Target, a bacterial MarR family transcriptional regulator: MTTNQLALENQLCFSLYRASRLVTRTYHDLLEKLNLTYPQYLVMLVLWEKEEVGMKELAARLDLDSGTLTPLIKRLTSLGLLTKSRDPQDERRAVLTLTPEGKKLREKAQSIPQEIYSICATEGVDLHQLKVELDRISEQLSG

Starting design, a 63-residue minibinder: SRYYRSIRQLFELFAQAWKEALDRGDYRQARRIYDDAANASVLFQDEGFTADDFYGIFRDALR

This is the structural model for those sequences.
């Protein structure tokens, strides 16, 4: 039986696209209690880890242009979750710092990774190995 | 969905950043902002944020 190369079910990229949308929809339900969109949640994950990060490092961690991050930061600042200031050692660089409210929000977020993992758990699928393989593909495709 | 308004507000800010890059002549950054926003918009299709919403928001930023 000849595999149709153009059939949608044979397209790796469509599988990635669909899975990403479905997982993001699941995050939205869980993120309701935080009042965050998924991209905003990703920014917060970095800041919850480091509490202070430069704009350039954040852009690199999220694989986004710094100009694209600006709207995400502006919204998070307006929500009172972080502040933006100048790096005292290089005034051309922006530094992002968690506020006390941003730190408190971390506690509400503690259960989300476990909840996502529980929802995505599927017999016969090693989610850790899947993440490793997706990261390898992403690294290969990074320009 | 109940998230639709927040999503629209986010993309209005993306479009504003894009327009500002265009206005200062930084066309490479404008291209990257637009591409990043377009890719992100796909993630919100299941929340009712359509391609028409995306293009309309970016078109309106040119006014």
């Amino acid at each position: 039986m000849t595999t149709n190369q153009l059939a949608l079910e044979n397209q790796l990229c469509f599988s990635l696209y669909r899975a990403s949308r479905l997982v993001t929809r699941t995050y939205h339900d869980l993120l309701e209690k935080l009042n965050l969109t998924y991209p905003q949640y990703l920014v917060m994950l970095v800041l919850w880890e480091k509490e202070e990060v430069g704009m350039k490092e954040l852009a690199a961690r999220l694989d986004l242009d710094s100009g694209t991050l600006t709207p995400l930061i502006k919204r998070l600042t307006s929500l009172g979750l972080l502040t933006k200031s100048r790096d005292p050692q290089d005034e051309r660089r922006a530094v992002l710092t968690l506020t006390p409210e941003g730190k408190k929000l971390r506690e509400k977020a503690q259960s989300i990774p476990q909840e996502i993992y529980s929802i995505c758990a599927t017999e016969g699928v090693d989610l850790h190995q899947l993440k490793v393989e997706l990261d390898r593909i992403s690294e290969q495709l990074s320009g | 969905s109940r998230y639709y308004r927040s999503i629209r507000q986010l993309f209005e800010l993306f479009a504003q950043a894009w327009k500002e890059a265009l206005d200062r002549g930084d066309y490479r950054q404008a291209r990257r902002i637009y591409d990043d926003a377009a890719n992100a918009s796909v993630l919100f299709q299941d929340e009712g944020f359509t391609a028409d919403d995306f293009y309309g928001i970016f078109r309106d930023a040119l006014r």

The site is mostly helical. Binder helix 1 lies against target His28, Glu32, Pro71 and Leu72, while helix 2 runs from the target's Asp65 loop to a basic stretch bearing Arg21 and Arg25. All structures and binding effects here, however plausible, are computed rather than measured. Each mutant is built on and compared with the reference, the best design so far.

Ser6→Leu replaces a helix 1 serine that has no lasting target contact. It is a predicted gain for binding and becomes the reference. Leu6 rests against target Asn35, and binder Gln9 gains a hydrogen bond to target Arg75. The longer side chain probably helps by reaching the loop.

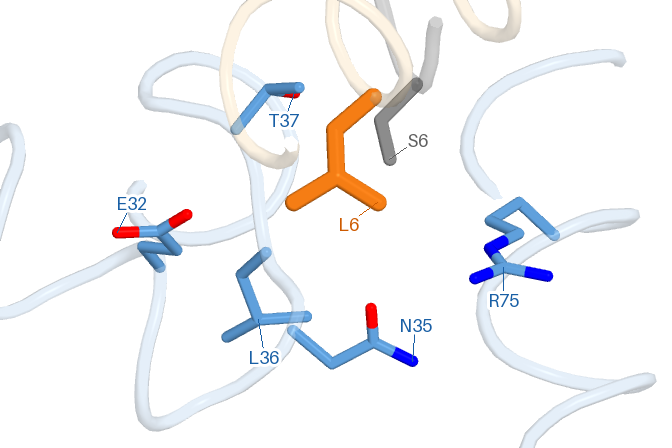
Ser6→Leu near target Asn35 and Thr37, with the old side chain gray, the new one orange and target residues blue. These views use one predicted model apiece and draw its polar contacts as dashes; the discussion ignores those that don't recur across predictions.

Glu47→Arg reverses a helix 2 charge that lies against target Arg25 and hydrogen-bonds to His28. The predicted effect on binding is strongly detrimental. No reliable bound arrangement emerges; repulsion from Arg25 is a likely cause.

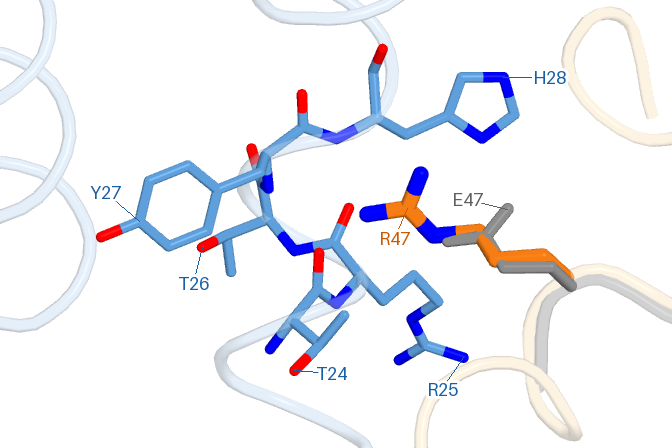
Glu47→Arg, overlaid on the reference pose, near target Arg25 and His28.

Gln45→Glu comes with Asp53→Glu. Gln45, on helix 2, hydrogen-bonds to target Tyr17 and Arg21, while Asp53, on helix 3, has no regular target partner. If both edits are applied, binding is expected to fall sharply. The binder's placement becomes uncertain. Losing the amide may matter, but neither edit is tested alone.

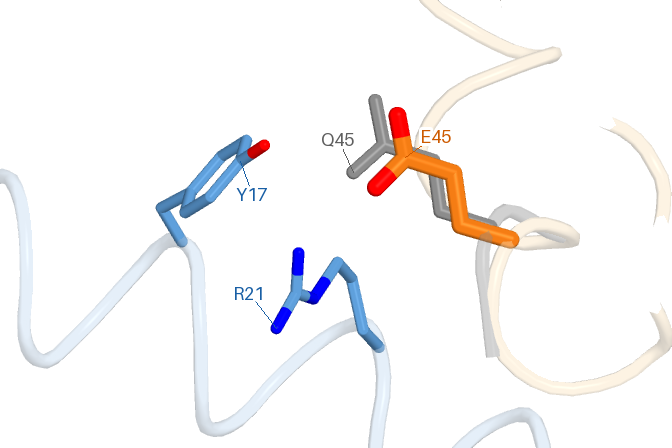
Gln45→Glu, overlaid on the reference pose, beside target Tyr17 and Arg21.

Asp36→Ser shortens a helix 2 residue that touches target Leu64 and hydrogen-bonds to Thr68 and the Asp65 backbone. Judged against the reference, it confers greatly diminished predicted binding. No dependable complex results, perhaps because serine cannot bridge both hydrogen-bond partners.

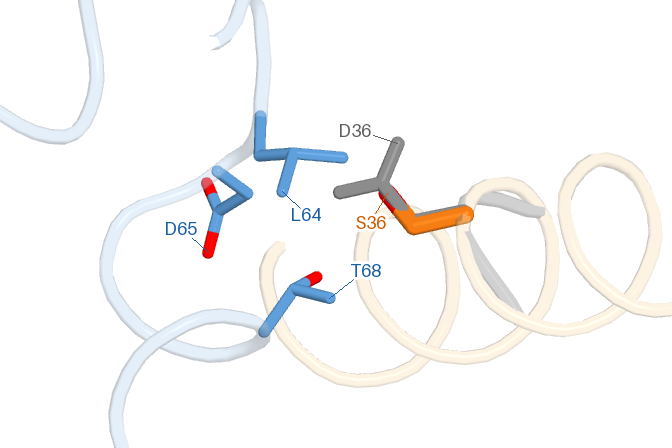
Asp36→Ser, overlaid on the reference pose, with target Leu64, Asp65 and Thr68.

Gln45→Leu puts a hydrocarbon where the amide meets target Tyr17 and Arg21. Given this edit, the binder is predicted to bind far worse. Its contacts cannot be assigned. Leucine's inability to hydrogen-bond may make it a poor match for these polar groups.

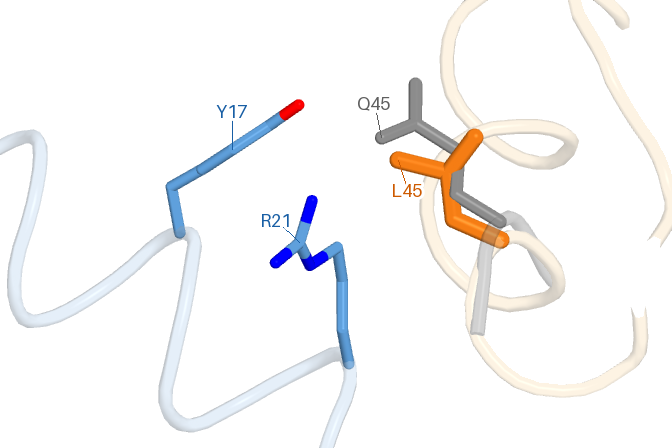
Gln45→Leu, overlaid on the reference pose, beside target Tyr17 and Arg21.

Gln9→Met and Arg32→Ala replace, respectively, a helix 1 residue hydrogen-bonded to target Arg75 and a helix 2 residue salt-bridged to target Asp65. In this binder, the pair greatly reduces predicted binding. No clear docking remains. Neither replacement can supply the old polar interaction, and either could be responsible.

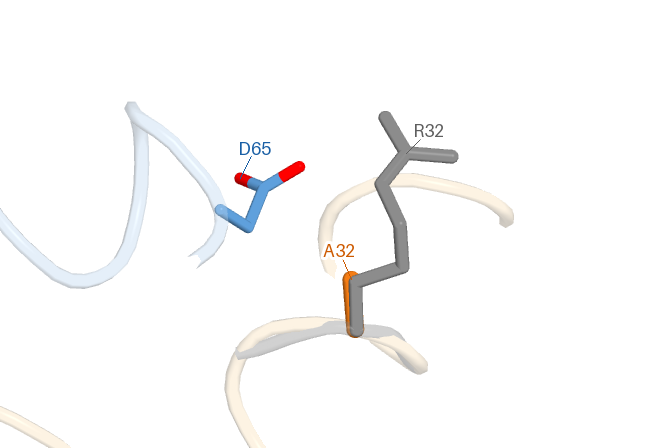
Arg32→Ala, overlaid on the reference pose, opposite target Asp65.

Leu43→Lys changes a helix 2 residue nestled against target Ser20 and Thr24. It is a large predicted loss for binding. The interface is unresolved, but burying a charge in leucine's place is probably costly.

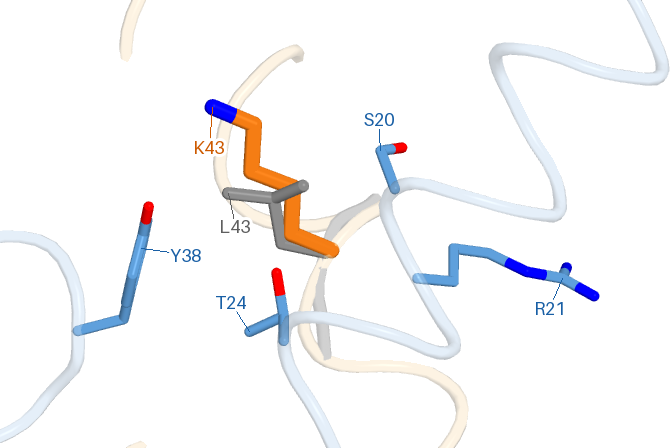
Leu43→Lys, overlaid on the reference pose, among target Ser20, Arg21, Thr24 and Tyr38.

Asp36→Met and Val42→Tyr both fall on helix 2, where Asp36 holds target Thr68 and the Asp65 backbone, and Val42 leans on target Tyr17 and Arg21. Their computed effect is strongly detrimental, with no trustworthy placement. Methionine, like serine, lacks the carboxylate, which may be explanation enough; the tyrosine's share is unknown.

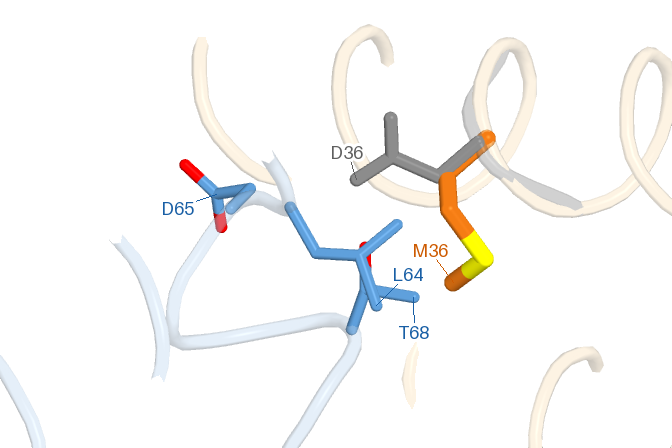
Asp36→Met, overlaid on the reference pose, with target Leu64, Asp65 and Thr68.

Leu43→Phe offers a larger hydrophobic group to target Ser20 and Thr24. If it is applied, predicted binding goes down, though less than with lysine. The bound geometry is again doubtful. Shape seems to matter here as well as hydrophobicity.

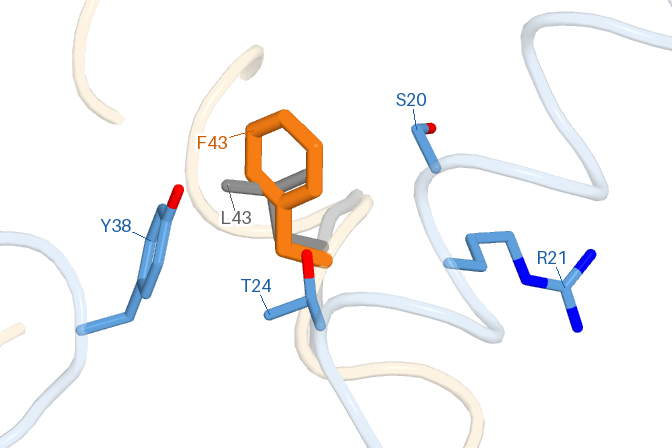
Leu43→Phe among target Ser20, Arg21, Thr24 and Tyr38.

Arg2→Lys keeps the charge of a helix 1 residue that hydrogen-bonds to target Asn35 and the Glu32 backbone. Against the reference, still the Ser6→Leu mutant, it confers much weaker predicted binding. No convincing complex forms, suggesting that arginine's several hydrogen-bond donors matter beyond its charge.

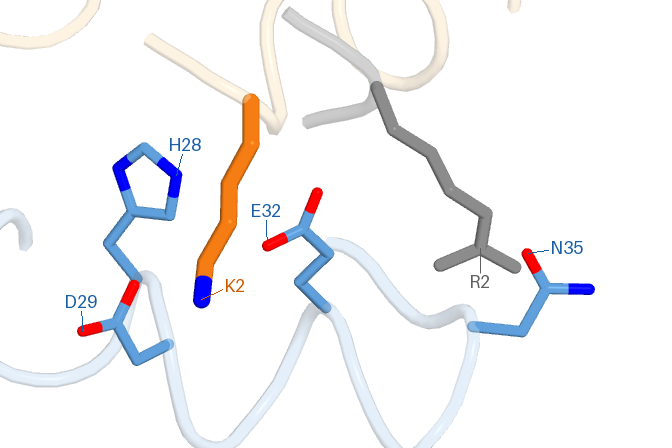
Arg2→Lys, overlaid on the reference pose, near target Glu32 and Asn35.

Leu13→Asp makes an acid of a helix 1 residue that touches target Pro71. Given this edit, the binder is expected to bind far better, and the mutant becomes the reference. Asp13 forms a salt bridge with target Arg75, which loses its hydrogen bond to binder Gln9. The charge pair apparently outweighs the contacts given up.

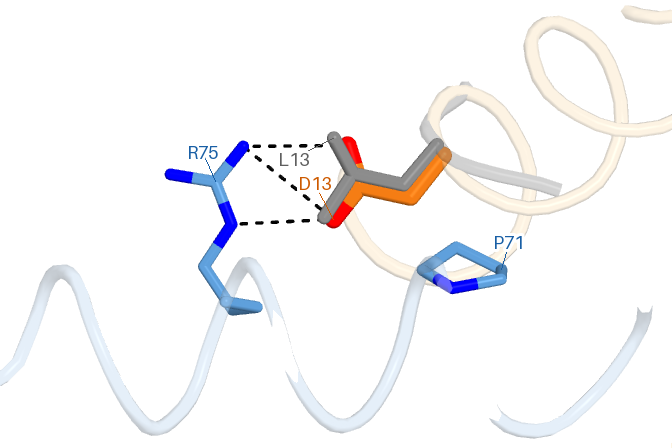
Leu13→Asp beside target Pro71 and Arg75.

Tyr3→Phe is paired with Gln45→Trp. Tyr3, on helix 1, touches target His28, Leu31 and Glu32, and Gln45 hydrogen-bonds to target Tyr17. In this binder, the pair sharply reduces modelled binding. Phe3 keeps only the packing against His28 and Glu32, while Trp45 merely grazes Tyr17 and Arg21. Every Gln45 replacement fares badly, though the missing tyrosine hydroxyl may also count.

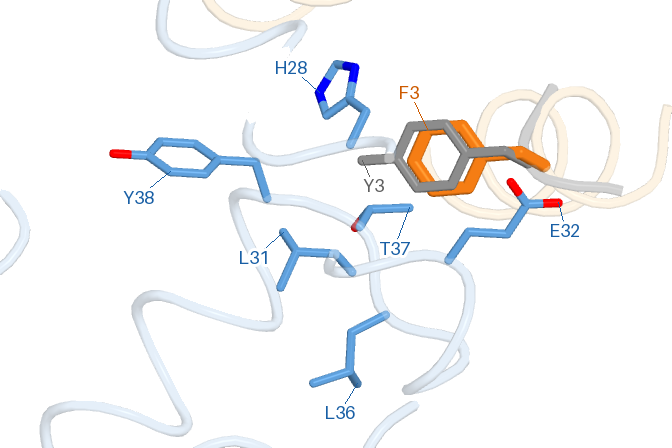
Tyr3→Phe near target His28, Leu31, Glu32 and Tyr38.

Phe14→Thr and Phe44→Gln remove two rings, the first on helix 1 covering target Thr68, Pro71 and Leu72, the second on helix 2 against target Pro39. Together they are a large predicted loss for binding. Thr14 scarcely reaches Pro71, and Gln44 hydrogen-bonds to target His28 instead. Lost nonpolar packing is the likely cost, though it cannot be apportioned.

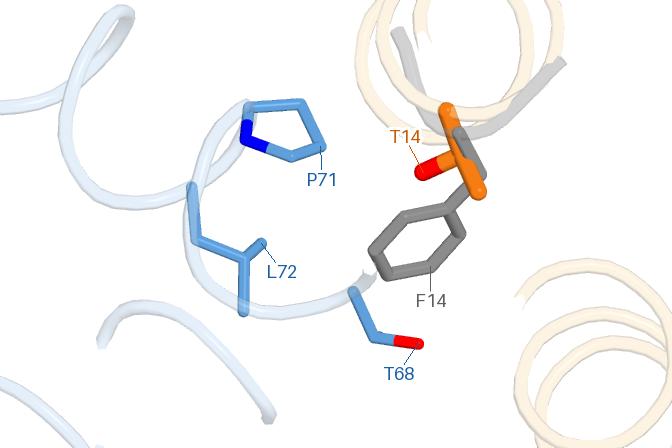
Phe14→Thr facing target Thr68, Pro71 and Leu72.

Ala40→Phe enlarges a helix 2 residue with no persistent target contact. Its predicted effect on binding is favorable, and it is carried forward. Phe40 sits against target Pro39 and Leu64, probably filling hydrophobic space that alanine leaves open.

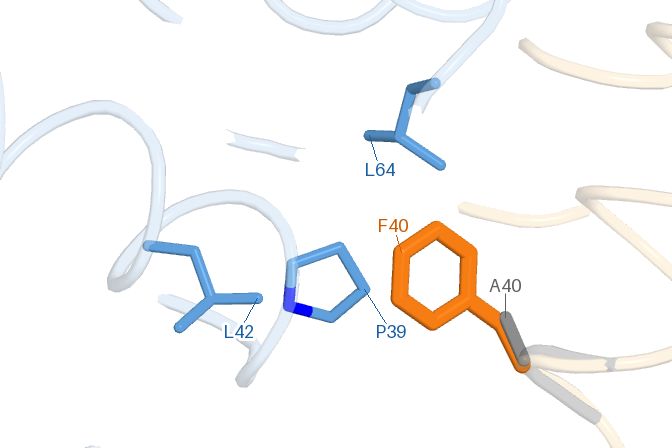
Ala40→Phe near target Pro39, Leu42 and Leu64.

Leu10→Asp comes with Phe40→Met. Leu10, on helix 1, touches target Thr37 and Pro39, and Phe40 touches target Pro39 and Leu64. If both are applied, predicted binding goes up, making this mutant the reference. Asp10 hydrogen-bonds to target Thr37 and Gln40, while Met40 keeps the ring's partners. Added polar bonds with preserved packing could explain the gain, but neither edit can be credited alone.

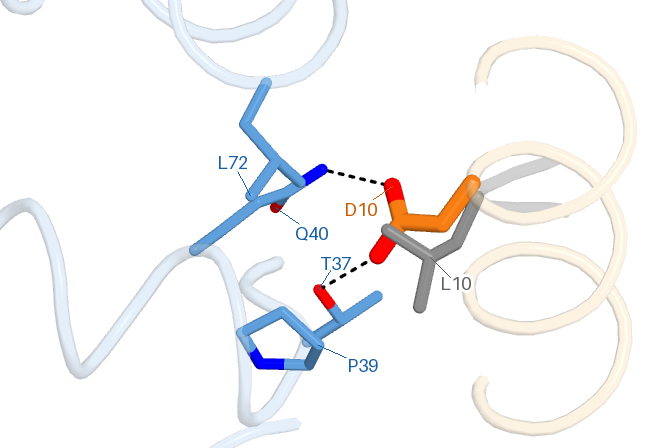
Leu10→Asp near target Thr37, Pro39 and Gln40.

Phe44→Trp expands a ring now lodged against target Thr24, Tyr38 and Pro39. Judged against the reference, it confers diminished predicted binding. Trp44 keeps Pro39 and hydrogen-bonds to target His28 but leaves Thr24 and Tyr38, and binder Glu47 loses its salt bridge to target Arg25. The indole may be too bulky to sit as phenylalanine does.

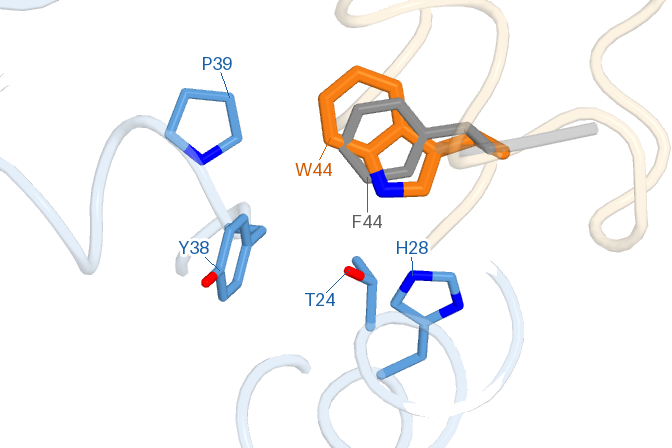
Phe44→Trp among target Thr24, His28, Tyr38 and Pro39.

Leu6→Asn places an amide where leucine meets target Asn35. Given this edit, the binder is predicted to bind about the same, so Leu6 stays. Asn6 hydrogen-bonds to Asn35 as binder Arg2 loses its own bond there, plausibly an even trade.

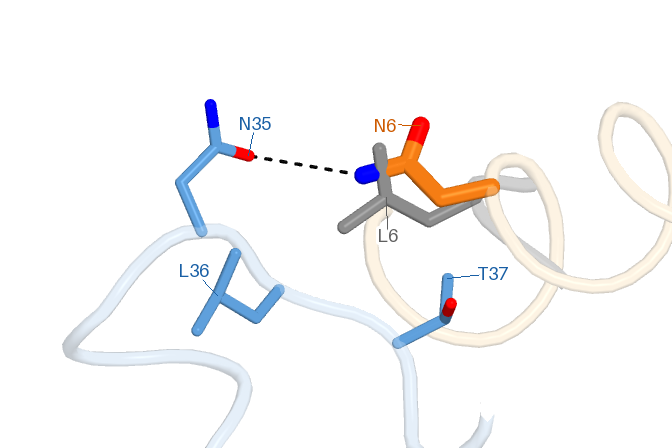
Leu6→Asn beside target Asn35, Leu36 and Thr37.

The best design carries Ser6→Leu, Leu10→Asp, Leu13→Asp and Ala40→Met, and is predicted to bind far better than the start: SRYYRLIRQDFEDFAQAWKEALDRGDYRQARRIYDDAANMSVLFQDEGFTADDFYGIFRDALR

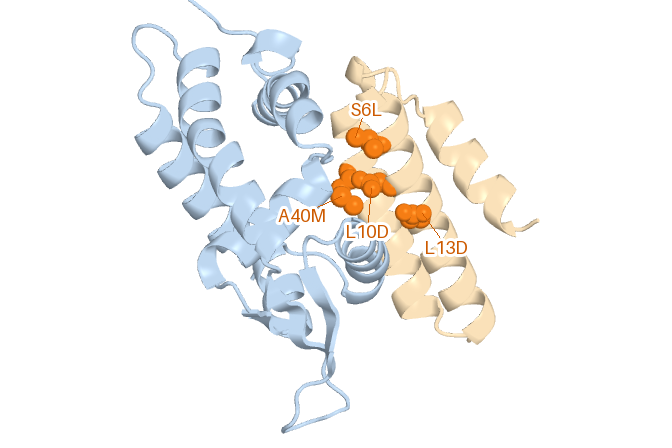
The final complex, with the target pale blue, the binder pale orange and side chains that differ from the start as orange spheres.

The predictions favor a binder with fitted hydrophobic side chains amid matched polar ones. Binder Phe14 covers target Pro71 and Leu72, binder Leu43 and Phe44 sit against target Thr24 and Tyr38, and methionine or phenylalanine at binder position 40 reaches target Pro39 and Leu64. Binder acids are favored at 13 for target Arg75, at 36 for target Thr68 and the Asp65 backbone, at 47 for target Arg25 and His28, and, alongside Met40, at 10 for target Thr37 and Gln40. Binder Arg2 and Gln45 are best kept, while position 6 accepts leucine or asparagine, both long enough to meet target Asn35.

The predictions disfavor positive charge at binder positions 43 and 47, larger rings at 43 and 44, and trading both Phe14 and Phe44 for polar residues. Even a conservative swap, such as lysine for Arg2, can carry a large predicted cost.